# Reshaping a nanobody against a PRD domain-containing protein

The target was a PRD domain-containing protein from Bacillota: MDQNIKIIYEITQIIQEIANVVKYHYKIVFDEDSVYYHRFITHLKYFAERIVSNNLHENNEDDLLNVIKVKYKNAYKCIEKLDEFIHKKYNYDLTDEEKLYLTIHVERVVSKSIKSDINPNN

The starting nanobody, numbered sequentially like the target, was: EVQLVESGGGLVQPGGSLRLSCVGSGRIEDYDFMGWYRQAPGQEPEFLARIGYFDRTKYADSVKGRFTISRDLAKSTVYLQMDYLKPEDTAVYYCNARDYFPIDEAWGQGTQVTVSS

A model of the two together, with the target as the first chain:
């Protein structure tokens, strides 16, 4: 099997698994036509590449994460679940910077890219 | 993709001040960072300053205490206040927008700053 194809498959699988963690945490359906959804998926691609390559990154945003934990508490809870899942399956621990920016990006996509389940004739 | 347009460059005497502006075509708060870089002829680009969530800032050591980054989200504008300018600050100054997980960055076309020697 071509090594590049195997890596692409694994990255795609990780992206789907992360999106599912978010989807099930919030009990939502994403608006896949939204620019915010596409940006979210692109962010997940770069994060998944870190998991596959096992590249460690410098952690420089420790005090900002404490602010984000309070401001975006539900998104942070989602990221804690993601951290546990990724640790268990991929033996990878999220850095504080990864938690910080994933929390922000989850909050953005959830707030801006959820399809309405109710008639929008409002 | 946001489009960025810098302005406010020009000729200034040593010790003088300039304020650069960078106007974005859309919501600049949708990016993790807005920042300023500069490049002098024959040199590598140099990071100067960035501003992120809650207006948290970071500065290069070479400009700390002299340069101040700020933004006005209602105007989709980022500013660089440059004080105590030196001939070494002569360069083309670029605004950019980017995220922590690298995706397509947006860059302006640059504005020339010349500090007379």
């Amino acid at each position: 099997m071509d090594q590049n194809i195997k890596i692409i498959y694994e990255i795609t699988q990780i992206i789907q698994e992360i999106a599912n963690v978010v989807k099930y945490h919030y009990k939502i359906v994403f608006d896949e036509d939204s620019v915010y959804y596409h940006r979210f998926i692109t962010h997940l691609k770069y994060f998944a590449e870190r998991i596959v390559s096992n590249n460690l990154h410098e952690n420089n945003e420790d005090d900002l994460l404490n602010v984000i934990k309070v401001k975006y508490k539900n998104a942070y809870k989602c990221i804690e679940k993601l951290d546990e899942f990724i640790h268990k399956k991929y033996n990878y621990d999220l850095t504080d910077e990864e938690k910080l920016y994933l929390t922000i990006h989850v909050e953005r996509v959830v707030s801006k890219s959820i399809k309405s389940d109710i008639n929008p004739n409002n | 993709e946001v489009q960025l347009v810098e302005s406010g460059g020009g000729l200034v005497q040593p010790g003088g001040s300039l304020r650069l502006s960078c106007v974005g075509s859309g919501r600049i708060e949708d990016y993790d960072f807005m920042g300023w870089y500069r490049q002098a002829p024959g040199q590598e680009p140099e990071f100067l300053a960035r501003i992120g969530y809650f207006d948290r800032t970071k500065y290069a050591d070479s400009v700390k205490g002299r340069f101040t980054i700020s933004r006005d989200l209602a105007k989709s504008t980022v500013y660089l206040q440059m004080d105590y300018l030196k001939p070494e600050d002569t360069a083309v100054y670029y605004c950019n927008a980017r995220d922590y997980f690298p995706i397509d960055e947006a860059w302006g076309q640059g504005t020339q700053v010349t500090v007379s020697s």

Every structure and every effect on binding described here was predicted by computer rather than measured.

## I103T

We began in the binder's CDR3, where Ile103 rested against the target's Thr42, His43 and Tyr46. Consider I103T, which was predicted to improve binding and became the running best. Threonine kept the same neighbours, so the contacts did not explain the gain. Perhaps a smaller, partly polar side chain suited this partly polar patch.

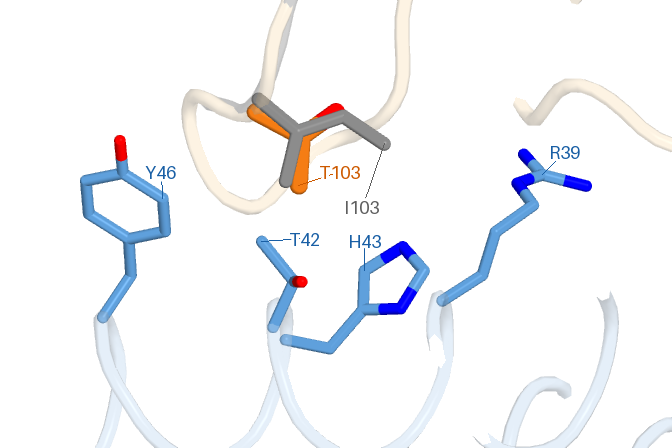
I103T beside target Arg39, Thr42, His43 and Tyr46, with the old side chain gray, the new one orange and the target's residues blue. Throughout, dashed lines are the polar contacts of just the one model drawn; the text follows the consensus of the predictions, so the two can differ.

## M34L/F101Y/T103V

The binder's Met34, in CDR1, made no lasting contact. In CDR3, Phe101 nestled among target His43, Tyr46, Phe47, Arg50, Leu102 and His105, while Thr103 met Thr42, His43 and Tyr46. Under the M34L/F101Y/T103V variant, the predicted interaction was strongly disfavoured.

Leu34 still touched nothing steadily. The new tyrosine lost target Leu102 and His105, the valine kept only Thr42, and binder Tyr100 lost Glu98. The pocket may have had no room for a hydroxyl, though no swap was isolated.

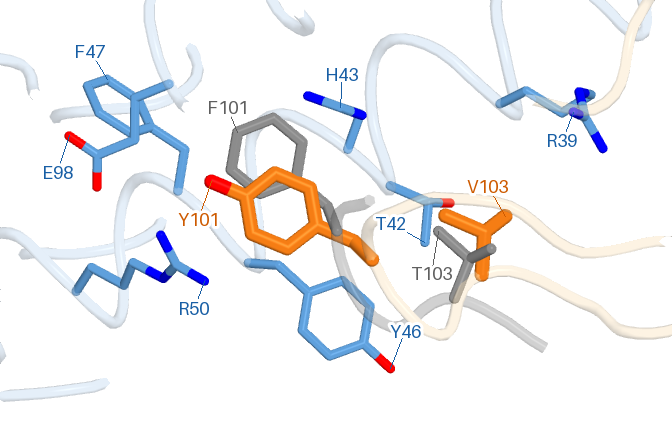
F101Y and T103V with target Arg39, Thr42, His43, Tyr46, Phe47, Arg50 and Glu98.

## Y31F/F33V/F101M

In CDR1, Tyr31 grazed the target's Arg39 and Phe33 leaned on its Tyr101, while the binder's Phe101 filled the pocket around target Phe47. The Y31F/F33V/F101M variant lost much predicted strength against the running best. It could not be placed reliably, leaving its contacts unknown. Giving up both interface phenylalanines plausibly removed too much flat packing surface.

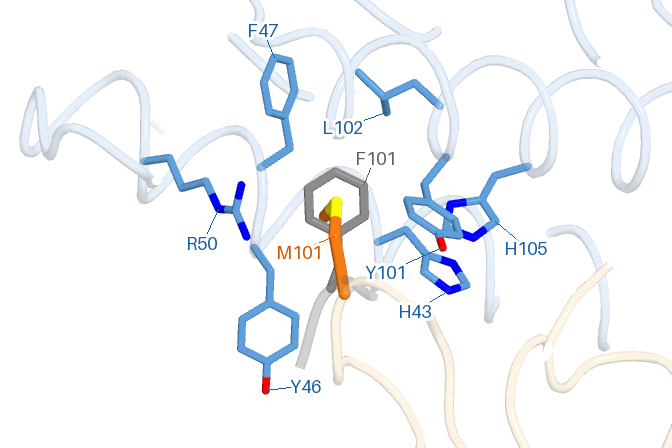
F101M, overlaid on the earlier pose, with target His43, Tyr46, Phe47, Arg50, Tyr101, Leu102 and His105.

## D30A

Asp30 in CDR1 lay against the target's Tyr36 and hydrogen-bonded to it, with backbone hydrogen bonds to Arg39 and Arg108. Consider D30A, which was predicted to worsen binding. Only the backbone bond to Arg108 survived. Since this swap came alone, we could infer that the aspartate mattered, probably by gripping Tyr36 and positioning the loop.

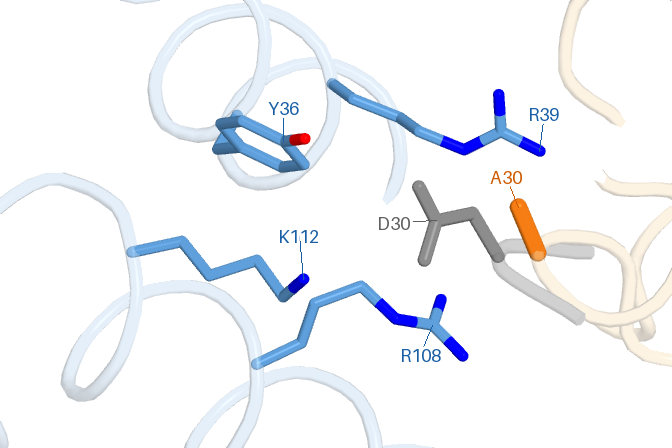
D30A with target Tyr36, Arg39, Arg108 and Lys112.

## Y31H/F54L/R56S

The binder's Tyr31 only brushed target Arg39. In CDR2, Phe54 covered target Leu64, Val67, Ile68 and Lys71, and Arg56 touched Leu64 and formed a salt bridge with Asp62. Under the Y31H/F54L/R56S variant, the modelled interaction was essentially unaffected, and the running best stood.

His31 still brushed Arg39, Leu54 kept Leu64 and Val67, and Ser56 had no stable partner. The ring and the salt bridge thus looked dispensable, unless the swaps offset one another.

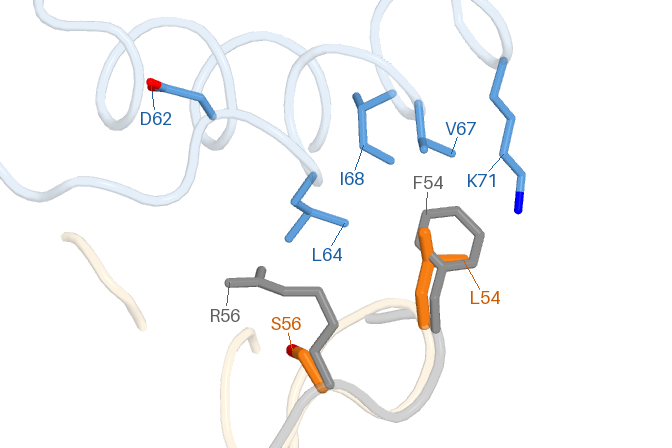
F54L and R56S with target Asp62, Leu64, Val67, Ile68 and Lys71.

## Y31I/F54I/D99P

Here Tyr31 again skimmed the target's Arg39, and Phe54 covered its Leu64 patch. Asp99 in CDR3 formed a salt bridge with target Arg39 and both touched and hydrogen-bonded to His43. The Y31I/F54I/D99P variant fell far below the running best in predicted strength, with no trustworthy binding geometry. Proline lacks aspartate's charge and constrains the backbone, making it a suspect, though either isoleucine could have contributed.

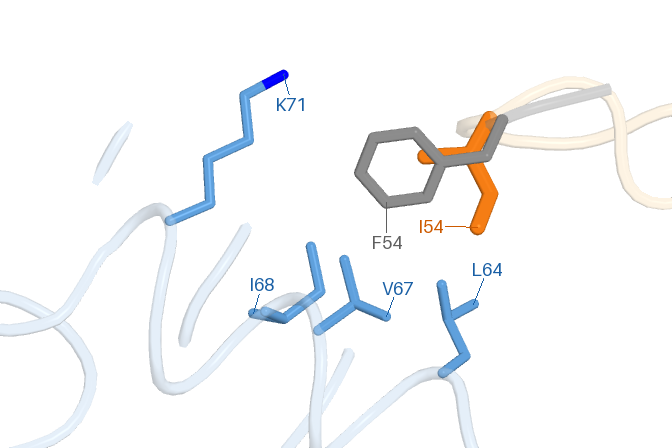
F54I, overlaid on the earlier pose, with target Leu64, Val67, Ile68 and Lys71.

## D32K/D99L/P102Y

Asp32 in CDR1 touched the target's Tyr101 and hydrogen-bonded to His105. In CDR3, Asp99 held target Arg39 and His43, and Pro102 sat against Tyr46 with a backbone hydrogen bond to it. Consider D32K/D99L/P102Y, which was predicted to worsen binding greatly. No convincing complex emerged. Removing acids and adding lysine probably suited this arginine-bearing surface poorly, and losing proline may have loosened CDR3.

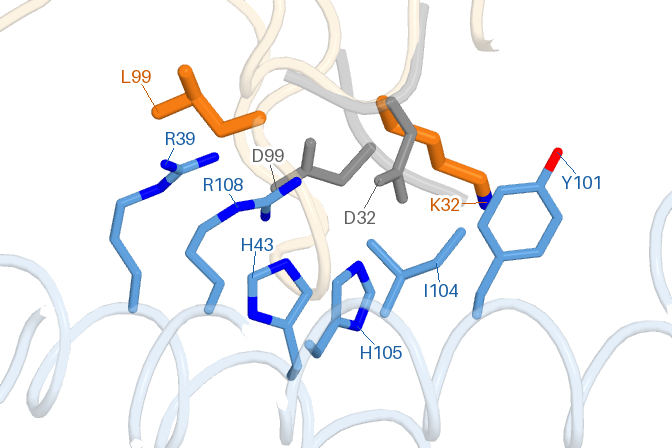
D32K and D99L, overlaid on the earlier pose, with target Arg39, His43, Tyr101, Ile104, His105 and Arg108.

## F33N/Y53H/F101H

The binder's Phe33 and its CDR2 Tyr53 both met target Tyr101, with Tyr53 also touching Ile104 and hydrogen-bonding to Arg108. Binder Phe101 occupied its pocket. Under the F33N/Y53H/F101H variant, the computed interaction was heavily disfavoured, and the pose was uncertain. Smaller polar side chains likely replaced the hydrophobic packing badly, although the blame could not be divided.

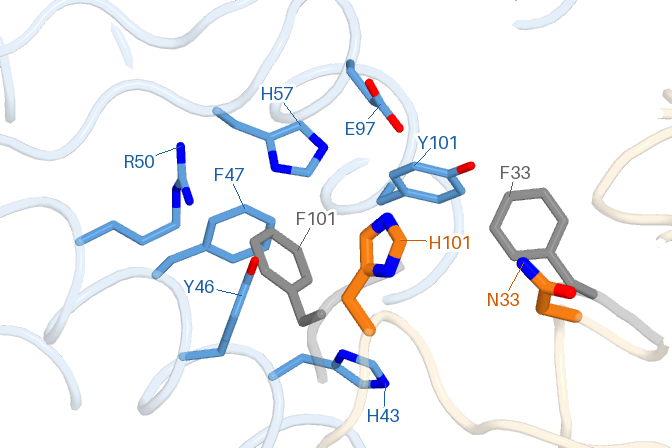
F101H and F33N with target His43, Tyr46, Phe47, Arg50, His57, Glu97 and Tyr101.

## D32E/F33Y/Y100I

Asp32 bonded to the target's His105 and, like Phe33, touched its Tyr101. Tyr100 in CDR3 lay across target Arg50, Glu97, Glu98 and Tyr101, hydrogen-bonding to Arg50 and Glu97. The D32E/F33Y/Y100I variant lost a great deal of predicted strength and had no dependable pose. Isoleucine offers neither tyrosine's ring nor its hydroxyl, but the conservative CDR1 swaps might also have disturbed a close fit.

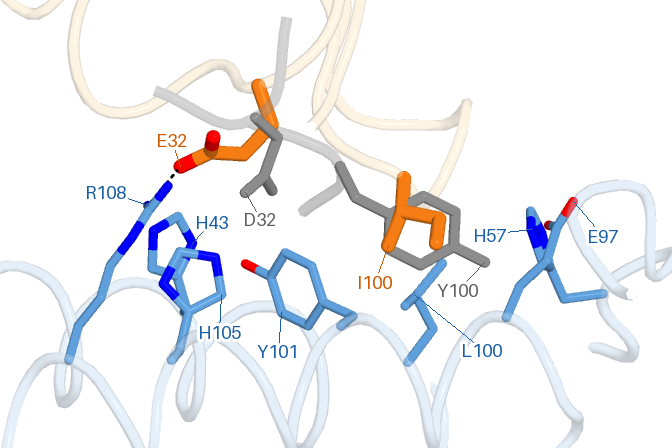
Y100I and D32E with target His43, His57, Glu97, Leu100, Tyr101, His105 and Arg108.

## Y53V/F54L/R56S

Back in CDR2, Tyr53 reached the target's Tyr101, Ile104 and Arg108, Phe54 spanned the stretch from Leu64 to Lys71, and Arg56 met Asp62 and Leu64. Consider Y53V/F54L/R56S, which was predicted to improve binding and joined Thr103 in the running best.

Val53 now touched target Ile68 and Ile104, Leu54 met Leu64 and Val67, and Ser56 met Leu64. The gain came despite losing the hydrogen bond to Arg108, the salt bridge to Asp62, and the contacts of binder Tyr100 with Glu98 and Thr103 with Tyr46. Compact side chains may have fitted this aliphatic patch better. F54L/R56S had been neutral alongside Y31H, which pointed toward Val53 without isolating it.

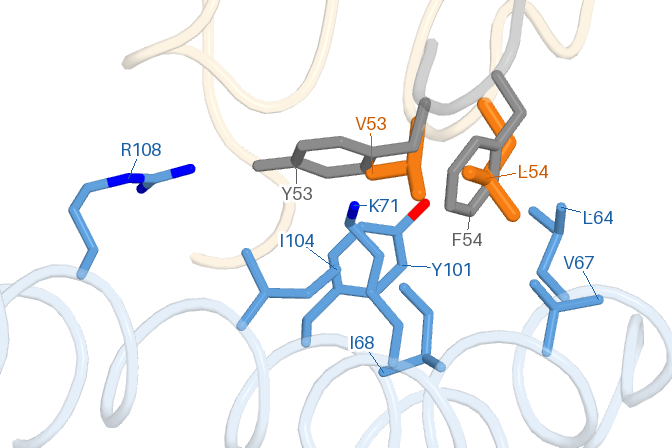
F54L and Y53V with target Leu64, Val67, Ile68, Lys71, Tyr101, Ile104 and Arg108.

## D32L/D99N/Y100V

The binder's Asp32 now formed a salt bridge with target Arg108, besides meeting Tyr101 and His105. Asp99 held Arg39 and His43, and Tyr100 engaged Arg50, Glu97 and Tyr101. Under the D32L/D99N/Y100V variant, the predicted interaction was severely disfavoured, and the binder's position was left in doubt. The new side chains could form no salt bridges, and valine could not reach as tyrosine had, so several anchors probably went together.

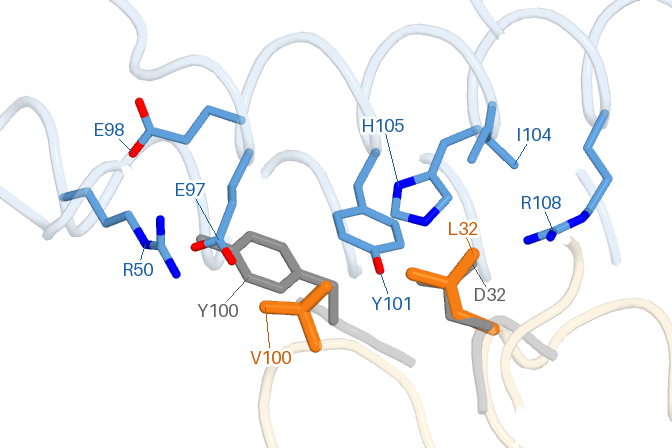
Y100V and D32L, overlaid on the earlier pose, with target Arg50, Glu97, Glu98, Tyr101, Ile104, His105 and Arg108.

## F33D

The binder's Phe33 had just the target's Tyr101 as a partner. The F33D variant lost much of the running best's predicted strength and yielded no credible pose. This swap came alone, so the position mattered more than its modest contact suggested. A charge probably sat badly where ring had met ring, and the phenylalanine may also have supported the neighbouring loops.

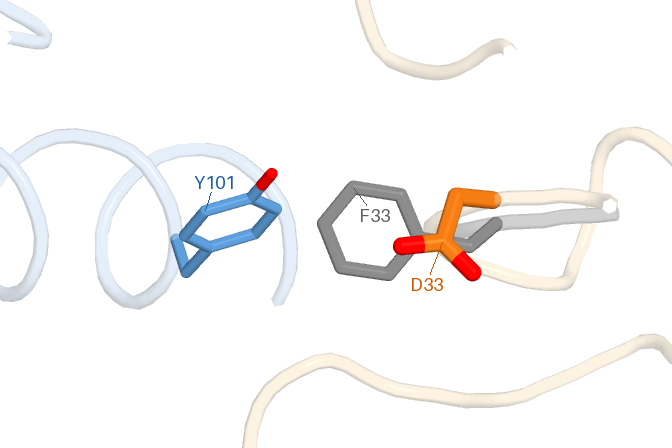
F33D with target Tyr101.

## D30S/D99E/P102A

Asp30 bonded to the target's Tyr36 and, through its backbone, to Arg39 and Arg108. Asp99 held Arg39 and His43, and Pro102 rested on Tyr46. Consider D30S/D99E/P102A, which was predicted to worsen binding sharply.

Ser30 merely grazed the arginines. Glu99 kept the salt bridge and still touched His43 but lost the hydrogen bond, while Ala102 stayed on Tyr46. Binder Phe101 also lost His43. The damage at position 30 echoed D30A, and the longer acid hinted that reach mattered as well as charge.

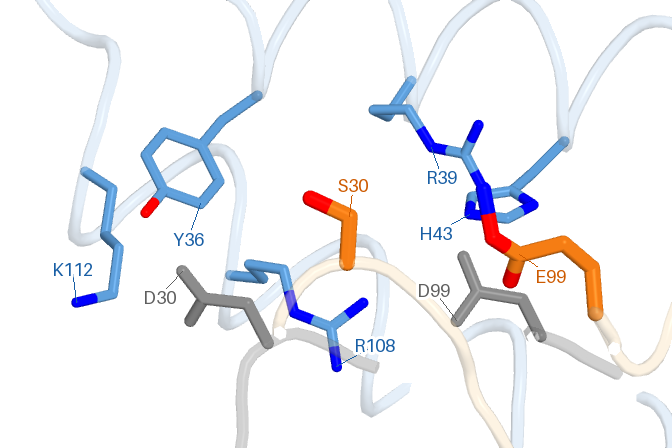
D30S and D99E with target Tyr36, Arg39, His43, Arg108 and Lys112.

## V53I/L54M/S56G

In CDR2, Val53 touched the target's Ile68 and Ile104, Leu54 its Leu64 and Val67, and Ser56 its Leu64. Under the V53I/L54M/S56G variant, the modelled interaction was disfavoured.

Ile53 traded Ile68 for target Leu64 and Tyr101, Met54 kept only Leu64, and Gly56 lost contact. In CDR3, Thr103 regained target Tyr46 while Phe101 lost it. Hydrophobicity alone seemed insufficient, and the patch probably needed the matching shape.

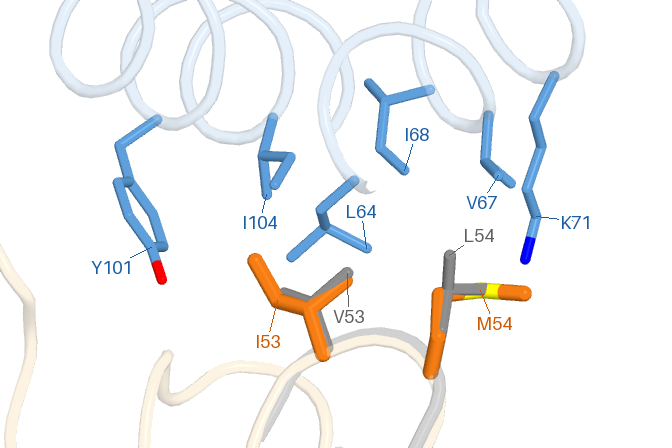
V53I and L54M with target Leu64, Val67, Ile68, Lys71, Tyr101 and Ile104.

## M34L

Met34 in the binder's CDR1 had no persistent contact with the target. The M34L variant kept roughly the predicted strength of the running best and was not carried forward.

Leucine stayed clear of the target too. The salt bridge to target Arg108 passed from Asp32 to Asp30, and Thr103 regained Tyr46. This suggested that the earlier loss with M34L/F101Y/T103V came from its CDR3 swaps, although the background had since changed.

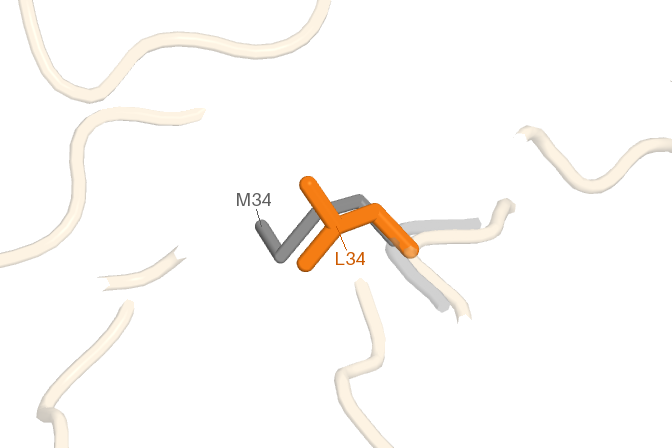
M34L, with no target residue near enough to be drawn.

## D30I/V53I/Y100R

Asp30 tied CDR1 to the target's Tyr36, Arg39 and Arg108, Val53 touched Ile68 and Ile104, and Tyr100 engaged Arg50, Glu97 and Tyr101. Consider D30I/V53I/Y100R, which was predicted to worsen binding greatly and gave no reliable complex. Isoleucine could not reproduce Asp30's side-chain hydrogen bond, and the new arginine may have been repelled by target Arg50 despite the nearby glutamates. Both explanations remained conjecture.

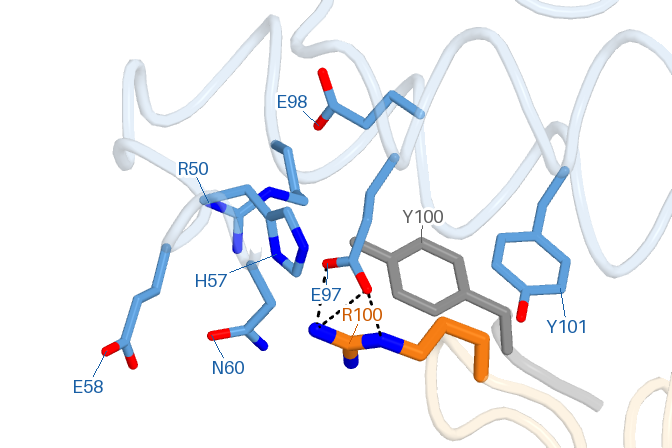
Y100R with target Arg50, His57, Glu58, Asn60, Glu97, Glu98 and Tyr101.

## Y31H/R50D/E105Q

The binder's Tyr31 now rested against target Arg39. Its own Arg50 in CDR2, originally paired with target Glu61, no longer had a steady partner, and neither did Glu105 in CDR3. Under the Y31H/R50D/E105Q variant, the predicted interaction was favoured, making this the running best.

His31 hydrogen-bonded to target Arg39, while Asp50 and Gln105 made no lasting contact. Binder Tyr100 recovered Glu98, and Thr103 recovered Tyr46. The new bond may have helped, but His31 had only brushed Arg39 in an earlier, neutral variant, so the background or indirect effects of the charge swaps may have mattered too.

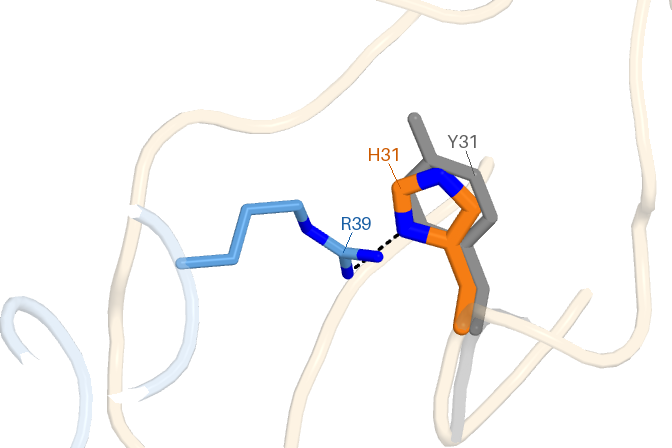
Y31H with target Arg39.

## F33L/L54N/P102Y

The binder's Phe33 leaned on target Tyr101, Leu54 covered Leu64, Val67 and Ile68, and Pro102 touched Tyr46 and bonded to it through the backbone. The F33L/L54N/P102Y variant lost considerable predicted strength against the running best, and its placement was unresolved. Each swap offered a possible cause: a missing ring, a polar amide on a greasy patch, or a bulky residue replacing a loop-stiffening proline.

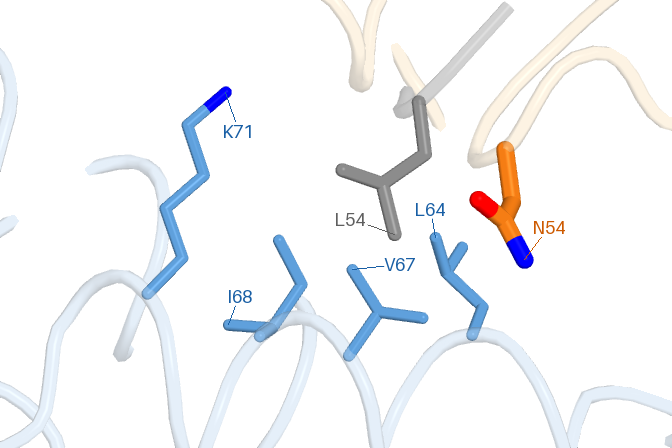
L54N with target Leu64, Val67, Ile68 and Lys71.

## The overall best design

The best design combined I103T, Y53V/F54L/R56S and Y31H/R50D/E105Q. Its predicted binding was far better than the starting nanobody's, and its interface was modelled with confidence.

Its sequence was: EVQLVESGGGLVQPGGSLRLSCVGSGRIEDHDFMGWYRQAPGQEPEFLADIGVLDSTKYADSVKGRFTISRDLAKSTVYLQMDYLKPEDTAVYYCNARDYFPTDQAWGQGTQVTVSS

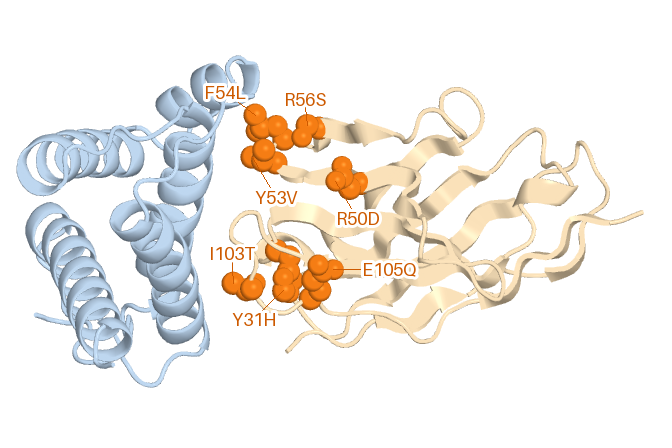
The whole final complex, with the target pale blue, the binder pale orange and side chains that differ from the start as orange spheres.

## What this target wanted

Across this largely helical site, the predictions favoured short acids at binder positions 30, 32 and 99. Asp30 served target Tyr36, Asp32 served His105 and Arg108, and Asp99 served Arg39 and His43. Only Asp30 was tested alone. Histidine at 31 could add a hydrogen bond to Arg39.

They also favoured aromatic rings: binder Phe33 against target Tyr101, Tyr100 across Arg50, Glu97 and Glu98, and Phe101 in the pocket lined by His43, Tyr46, Phe47 and Leu102. Beside these, Pro102 and a small, polar Thr103 suited target Tyr46 and Thr42. In CDR2, the preferred combination was compact, with Val53, Leu54 and Ser56 over target Leu64, Val67, Ile68 and Ile104.

The predictions argued most directly against a charge at binder position 33 and against trimming Asp30 to alanine. On the weaker evidence of combined swaps, they also discouraged replacing Asp32, Asp99, Tyr100, Phe101 or Pro102, even with close chemical relatives.